Engineer: The target is a tRNA 5-hydroxyuridine methyltransferase from Negativicutes, and the binder is a 93-residue minibinder.

Target sequence: MTDTSDTSEFAALLREMEAYAAEHHVPIITENGRKVFLSVIRELRPHRVLEIGTAIGYSALLLAANGAEDARVTTLELSEERAALARSFIARSPYADRIELLQGDAGELLTELAGKYDFVFIDAAKGQYVDYFEKVQPLLTEDATIVADNVLFRGYVMGTEKAPRRYRTIVKRLRQYIELTSHAAGYKTEIFARGDGLAVSRRHAAHPEDER

Starting binder: MSDREEMKKEFLEYKKKYSKEELEKLRSDLYEYGEKVEEIKKKFKEEGGSEKEELKAFREVYKKFANSPQDIFEAAESDLYGLLISVLSEVIN

The two are predicted to dock like this:
Amino acid sequence: MTDTSDTSEFAALLREMEAYAAEHHVPIITENGRKVFLSVIRELRPHRVLEIGTAIGYSALLLAANGAEDARVTTLELSEERAALARSFIARSPYADRIELLQGDAGELLTELAGKYDFVFIDAAKGQYVDYFEKVQPLLTEDATIVADNVLFRGYVMGTEKAPRRYRTIVKRLRQYIELTSHAAGYKTEIFARGDGLAVSRRHAAHPEDER
Amino acid sequence: MSDREEMKKEFLEYKKKYSKEELEKLRSDLYEYGEKVEEIKKKFKEEGGSEKEELKAFREVYKKFANSPQDIFEAAESDLYGLLISVLSEVIN
């Protein structure tokens, strides 16, 4: 039997983070979005995860806990305040030695990273998703999966309703992301409409059957 | 619905979520952001440059405000930040 006290302490930490997010109005993945997110992670059991948008570290912990037994997470956070808070929460978890948080601009950090990742989670800077997708390409394994959150953005991206003017740029850029990933060579992209929408883009090696 | 009405509706929701002090900081940050955006627009008008280079310059300014509510700054077009500040000032009252 595994040590249930460690599991209990981790569950309590996650509840504390949920309560913190509610009290301080920090967006974390909703219950419905989390179900889809966890389903994808548990199917894939990734070993080397890159996350863009740490926030307070909630999804980073979910990625570490639900990935492969040896899962390692590199997570990127622009905000110094959120990064400090996330480091504090992560340090209290059983996954502290598996999670590396880098504070900085993801657009810059992605050009400096080395290594190969089999899973990428994009959950920050909705106007930059195309840039992030392009920049992660040299960092991927042949069978990597890229998940982008909030791709439907309150329903404005694929709906018929006209977005408010202040959101037109975000909606345009998210539509560009969906167009890009729908036509990217070597990818199969599915969009799950639950929550604010997840785009799941699965990379695959060239195969004669796939080229037909 | 007008841009002002939409912005006011959103900021009234922010008023439920954020303290007056936090909203005043957001307004101060928007003033500073707007000034830096104007500097970038002037530079690119005078010196030229590609749209990609200009967007990169805006992103560098945007990074300075990483601790502010990001959806407001992501949506703040340069020609709308003055309206955002005006509406936010009205809501803070």
């Amino acid at each position: 039997m595994t040590d249930t006290s460690d599991t209990s302490e981790f569950a309590a930490l996650l509840r504390e983070m949920e309560a913190y997010a509610a009290e301080h109005h920090v967006p974390i993945i909703t219950e419905n979005g989390r179900k889809v997110f966890l389903s994808v992670i548990r199917e894939l059991r990734p070993h080397r995860v890159l996350e863009i948008g740490t926030a307070i570290g909630y999804s980073a912990l979910l990625l570490a806990a639900n990935g492969a037994e040896d899962a390692r997470v590199t997570t990127l956070e622009l905000s110094e305040e959120r990064a400090a808070l996330a480091r504090s929460f992560i340090a209290r978890s059983p996954y502290a030695d598996r999670i590396e948080l880098l504070q900085g601009d993801a657009g810059e950090l992605l050009t400096e990273l080395a290594g190969k990742y089999d899973f990428v989670f994009i959950d920050a800077a909705k106007g930059q998703y195309v840039d992030y997708f392009e920049k992660v390409q040299p960092l991927l394994t042949e069978d990597a999966t890229i998940v982008a959150d909030n791709v439907l953005f309150r329903g404005y991206v694929m709906g018929t309703e006209k977005a408010p003017r202040r959101y037109r740029t975000i909606v345009k850029r998210l539509r560009q992301y969906i167009e890009l990933t729908s036509h990217a060579a070597g990818y199969k992209t599915e969009i799950f409409a639950r929550g604010d929408g997840l785009a799941v883009s699965r990379r695959h090696a060239a195969h004669p059957e796939d080229e037909r | 619905m007008s841009d002002r009405e939409e912005m006011k509706k959103e900021f009234l929701e922010y008023k439920k979520k954020y303290s007056k002090e936090e909203l005043e900081k957001l307004r101060s940050d928007l003033y500073e952001y707007g000034e830096k955006v104007e500097e970038i627009k002037k530079k690119f008008k005078e010196e030229g440059g590609s749209e990609k280079e200009e967007l990169k310059a805006f992103r560098e300014v945007y990074k300075k405000f990483a601790n502010s509510p990001q959806d407001i700054f992501e949506a703040a077009e340069s020609d709308l930040y003055g309206l955002l500040i005006s509406v936010l000032s009205e809501v803070i009252n």

What is the site like?

Analyst: Mostly helical and highly charged. The target has a basic stretch from R165 to R173, acidic D105 and E108, and loops carrying L78 and A125. The starting binder has no reliable modelled position on it. All structures and binding outcomes here are computed, not measured.

Engineer: What does M7->E + K8->E + L84->F do to the strength of the complex?

Analyst: It is predicted to strengthen it, so this becomes the parent sequence, the base for further changes. The binder now docks in a defined way. Its E7, in helix 1, forms a salt bridge with target R166, and F84, in helix 5, lies against that arginine. Binder E8 has no lasting contact. An acid and an aromatic ring both suit arginine, though their contributions aren't separated.

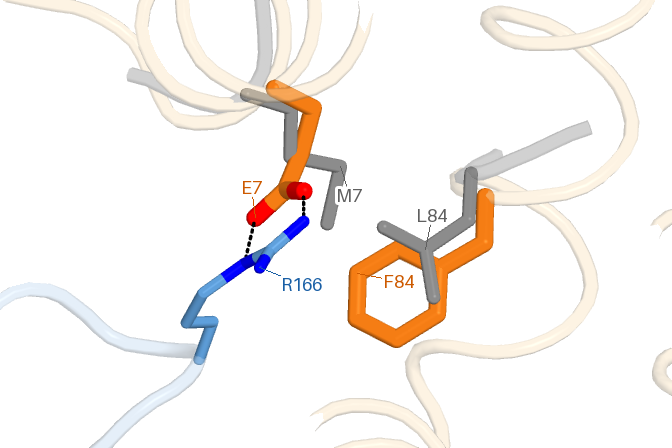
M7->E and L84->F beside target R166, with old side chains gray, new ones orange and target residues blue. These views use one predicted model apiece and draw its polar contacts as dashes; the description keeps to bonds found in a majority of the models.

Engineer: Does binding get worse or better with E10->D + E51->D + E60->L?

Analyst: Much worse, by prediction, with no dependable placement. In the parent sequence, E10 rests on target R166, E51 grazes target Q176, and E60 sits near the like-charged target E108. Shortening the first two acids may cost more than relieving that repulsion gains.

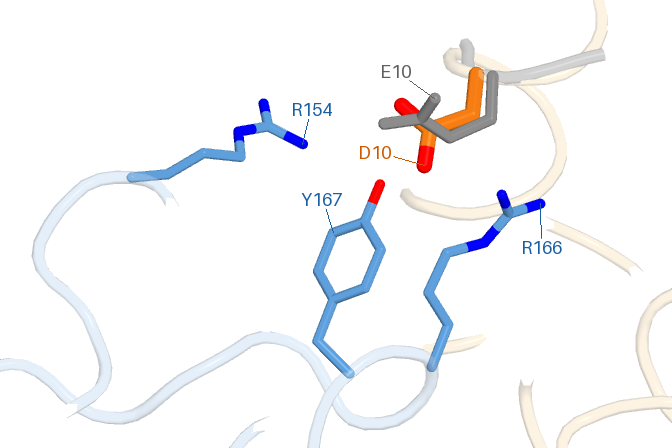
E10->D overlaid on the parent sequence's pose, with target R154, R166 and Y167.

Engineer: What's D3->Q + R59->M + A75->Q likely to do to binding?

Analyst: Diminish it greatly, the prediction says, leaving the docking uncertain. Binder D3 and R59 normally pair with target R165 and D105, and neutral replacements cannot make those salt bridges. Binder A75 sits against target R166, where glutamine may not fit.

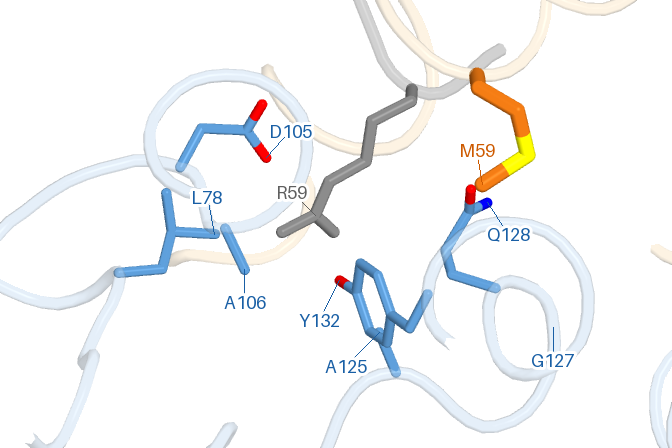
R59->M overlaid on the parent sequence's pose, with target residues including D105 and Q128.

Engineer: Tighter or looser binding after E51->I + K63->D + A66->L?

Analyst: Far looser, as modelled, with no clear binding position. Binder K63, in helix 3, lies against target D105 and pairs with target E108, so aspartate there plausibly repels both. The variant also enlarges A66, which touches target L78, and removes the acid near target Q176.

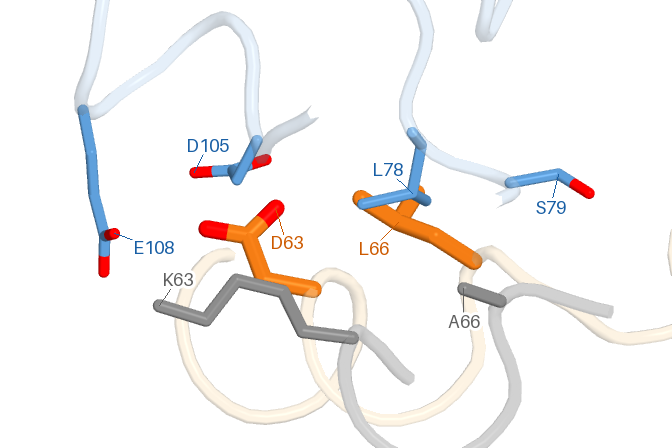
A66->L and K63->D overlaid on the parent sequence's pose, with target L78, S79, D105 and E108.

Engineer: Would ordering Y14->W + N67->L + S78->L give me a better binder than I have now?

Analyst: No, a much worse one is expected, and it fails to dock convincingly. Binder loop residue N67 hydrogen-bonds to target S79, which leucine's side chain cannot do. Binder Y14 and S78 only brush target R166 and T169, though extra bulk there could also hurt.

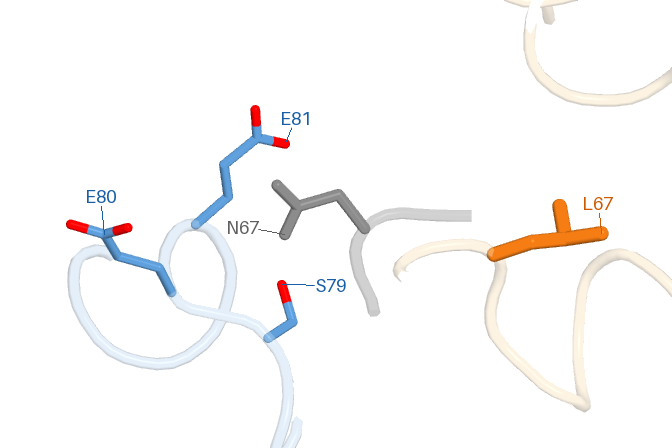
N67->L overlaid on the parent sequence's pose, with target S79, E80 and E81.

Engineer: What does L55->A + Q70->I + D79->I do to the strength of the complex?

Analyst: It sharply weakens the predicted complex, leaving no trustworthy arrangement. All three original residues make only glancing contacts: L55 with target G127, Q128 and R173, Q70 with target L78, and D79 with target R165. These don't explain so large a loss.

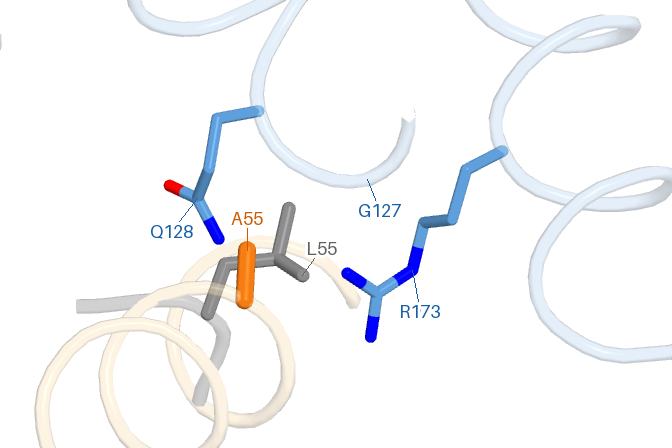
L55->A with target G127, Q128 and R173.

Engineer: Does binding get worse or better with S68->Q?

Analyst: Better, by prediction, and Q68 joins the parent sequence. Neither side chain at this loop position holds a target contact. Elsewhere, binder E51 gains a salt bridge with target K172, and binder Q70 settles against target A125, so the benefit may be indirect.

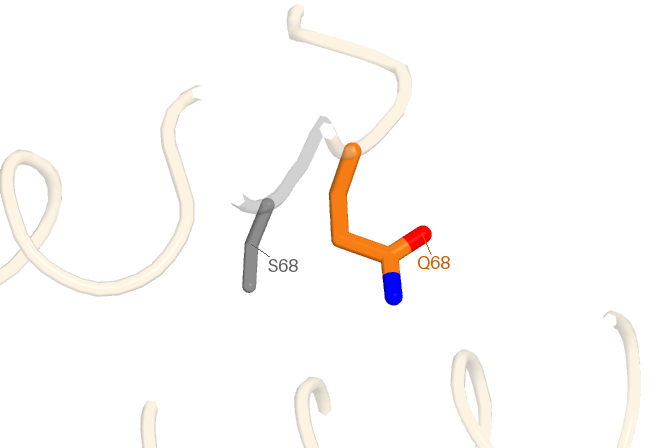
S68->Q, with no target residue near enough to draw.

Engineer: What's E10->D + K63->R + E74->D likely to do to binding?

Analyst: It is expected to diminish it severely, with no settled docking. In the parent sequence, E74, in helix 4, hydrogen-bonds to the backbone of target G127 and touches target I170, while E10 meets target R166 and K63 pairs with target E108. Every charge is preserved, which suggests that reach and shape matter too.

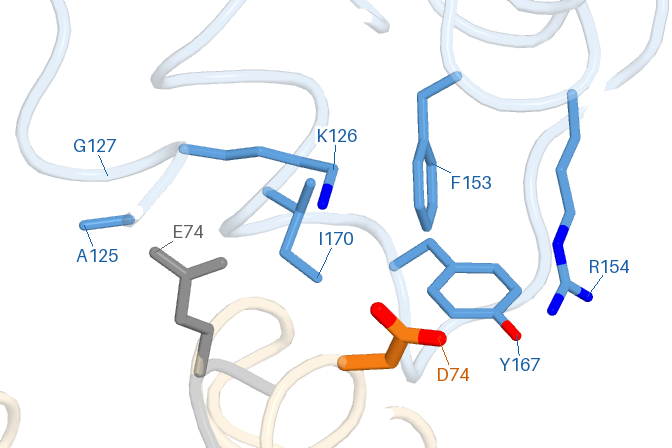
E74->D overlaid on the parent sequence's pose, with target residues including G127 and I170.

Engineer: Tighter or looser after N67->D + Q70->K + A75->S?

Analyst: Looser, as computed. Binder D67 keeps the hydrogen bond to target S79 but trades the one to target E81 for a like-charge encounter. Binder position 70 leaves target A125 and puts a positive charge near target R82, and S75 only skims target R166. Binder E74 and E77 also lose their links to target G127 and R173, though E51 picks up that arginine. Repulsion is a plausible contributor.

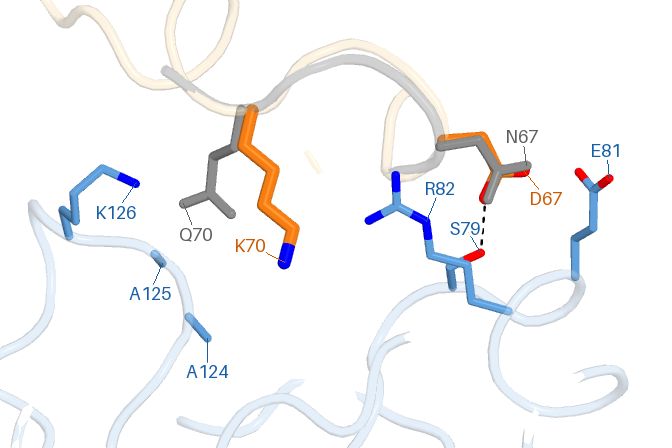
N67->D and Q70->K with target residues including S79, E81, R82 and A125.

Engineer: Would ordering F11->D + K17->S + S78->N give me a better binder?

Analyst: No, a far worse one is predicted, with its position unresolved. Binder K17 lies against target H25 and makes a backbone hydrogen bond with it, and serine offers less packing surface. Binder F11 and S78 hardly reach target R166 and T169, but replacing an aromatic with aspartate may destabilize helix 1.

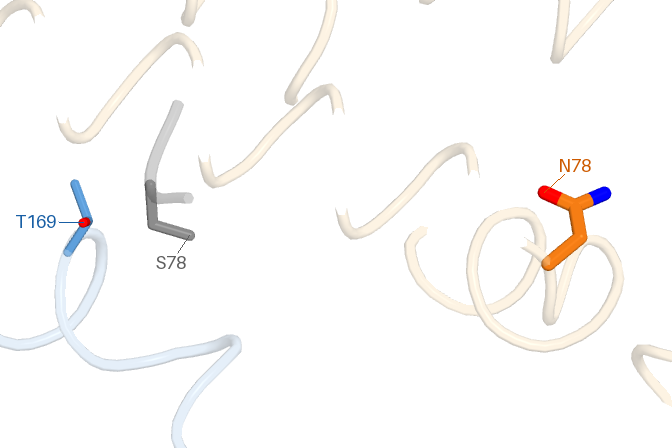
S78->N overlaid on the parent sequence's pose, with target T169.

Engineer: What does L83->E do to the strength of the complex?

Analyst: Nothing notable in the prediction, so the parent sequence keeps L83. Neither residue steadily touches the target. Shifts elsewhere may cancel out: binder E10 and A66 gain hydrogen bonds to target Y167 and R82, while binder E7 loses its salt bridge, and E10 its packing, with target R166.

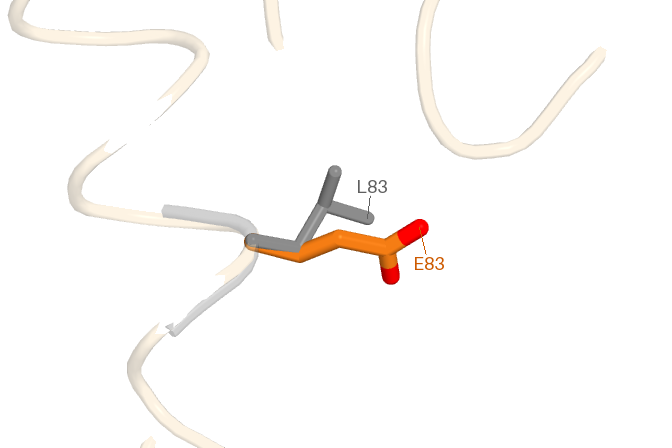
L83->E, with no target residue near enough to draw.

Engineer: Does binding get worse or better with Q70->M + E74->D + F84->L?

Analyst: Worse, as modelled. Binder M70 loses the contact with target A125. Binder D74 still touches target I170 but drops the hydrogen bond to target G127, perhaps because it is too short. Position 84 only grazes target R166 with either residue, and a new hydrogen bond from binder Y14 to that arginine doesn't compensate.

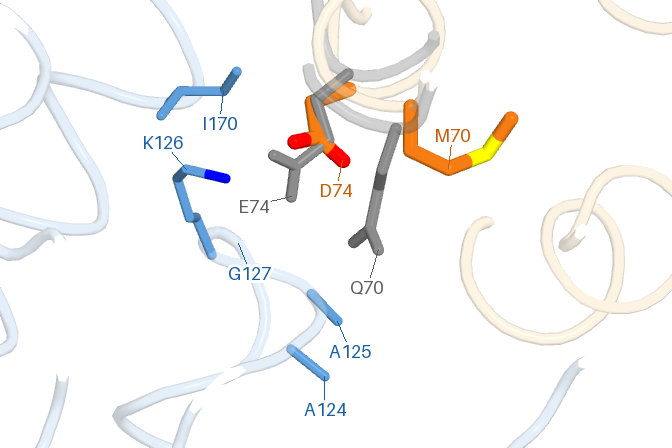
E74->D and Q70->M with target residues including A125, G127 and I170.

Engineer: What's S2->T likely to do to binding?

Analyst: Diminish it greatly, by prediction. Neither residue has a stable target contact, yet the interface shifts. Binder Y62, Q70 and D71 lose contacts with target L78, A125 and K126, while binder residues 66 to 68 gain hydrogen bonds to target E81 and R82. The contacts don't explain why this small change does that.

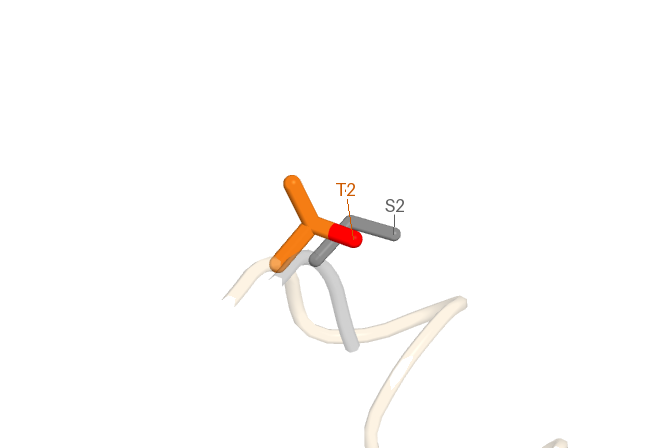
S2->T, with no target residue near enough to draw.

Engineer: Tighter or looser after A66->P + Q70->E + L83->E?

Analyst: Much tighter, as predicted, and all three enter the parent sequence. Binder P66 keeps alanine's contacts with target L78 and S79 and may stiffen the loop. Binder E70 stays against target A125 and adds a hydrogen bond to its backbone. Binder E83 and E74 gain salt bridges with target R165 and R173, while binder L80 leaves target R166. Since L83->E alone is neutral, any benefit from it seems to depend on its companions.

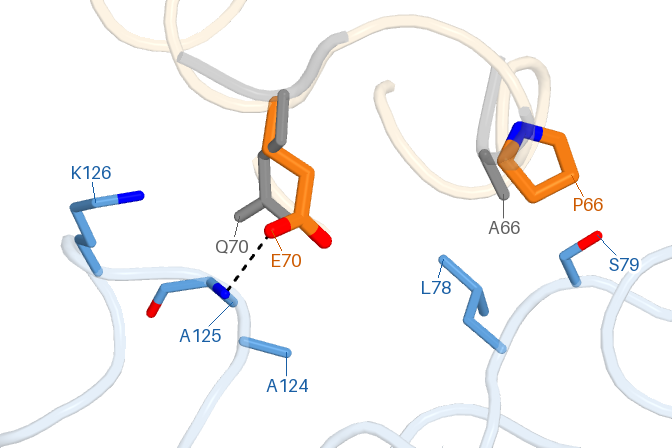
A66->P and Q70->E with target L78, S79, A124, A125 and K126.

Engineer: Would ordering Y62->V give me a better binder than I have now?

Analyst: No, a much worse one is expected. Binder Y62, in helix 3, rests against target L78, and valine makes no lasting contact, presumably lacking the reach. Binder K52, R59 and K63 lose salt bridges with target E134, D105 and E108. New ones, from K63 to target D105 and E70 to target K126, don't make up for it.

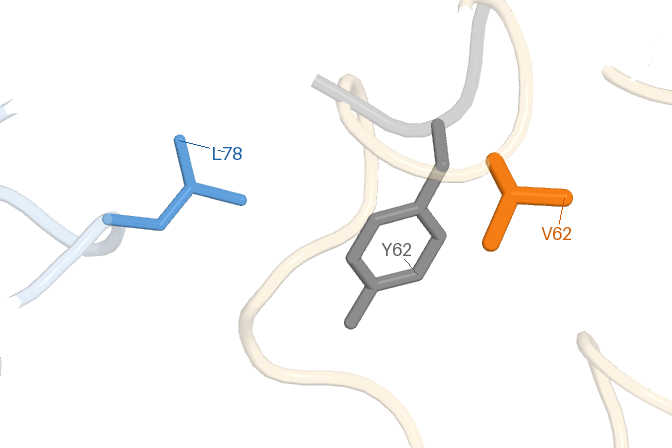
Y62->V with target L78.

Engineer: Which design comes out best overall?

Analyst: The one carrying M7->E + K8->E + A66->P + S68->Q + Q70->E + L83->E + L84->F. It is predicted to bind far better than the start, with a confidently modelled interface.

Its sequence: MSDREEEEKEFLEYKKKYSKEELEKLRSDLYEYGEKVEEIKKKFKEEGGSEKEELKAFREVYKKFPNQPEDIFEAAESDLYGEFISVLSEVIN

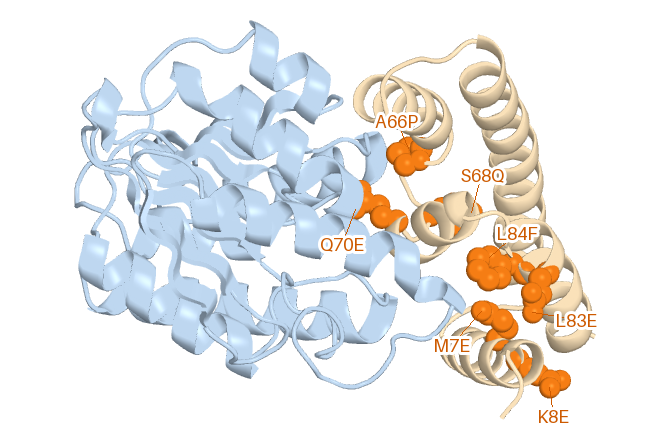
The whole final complex, target pale blue and binder pale orange, with side chains that differ from the start as orange spheres.

Engineer: What does this target want from a binder?

Analyst: The predictions favor acids facing its basic residues: binder D3 and E83 at target R165, E7 at R166, E10 at R154, E51 at K172, D71 at K126, and E74 and E77 at R173. Conversely, binder K52, R59 and K63 supply positive charge for target E134, D105 and E108.

They also favor glutamates at binder positions 70 and 74, reaching the target backbone at A125 and G127, and asparagine at 67 for target S79 and E81. For packing, binder Y62 and P66 cover target L78, small A75 and aromatic F84 meet target R166, and K17 meets target H25.

They disfavor shrinking binder Y62 to valine and, for unclear reasons, S2->T. With less certainty, because these changes come in groups, they argue against shortening binder E10 or E74, placing acids at 63 or 67, and putting lysine or a hydrophobic residue at 70.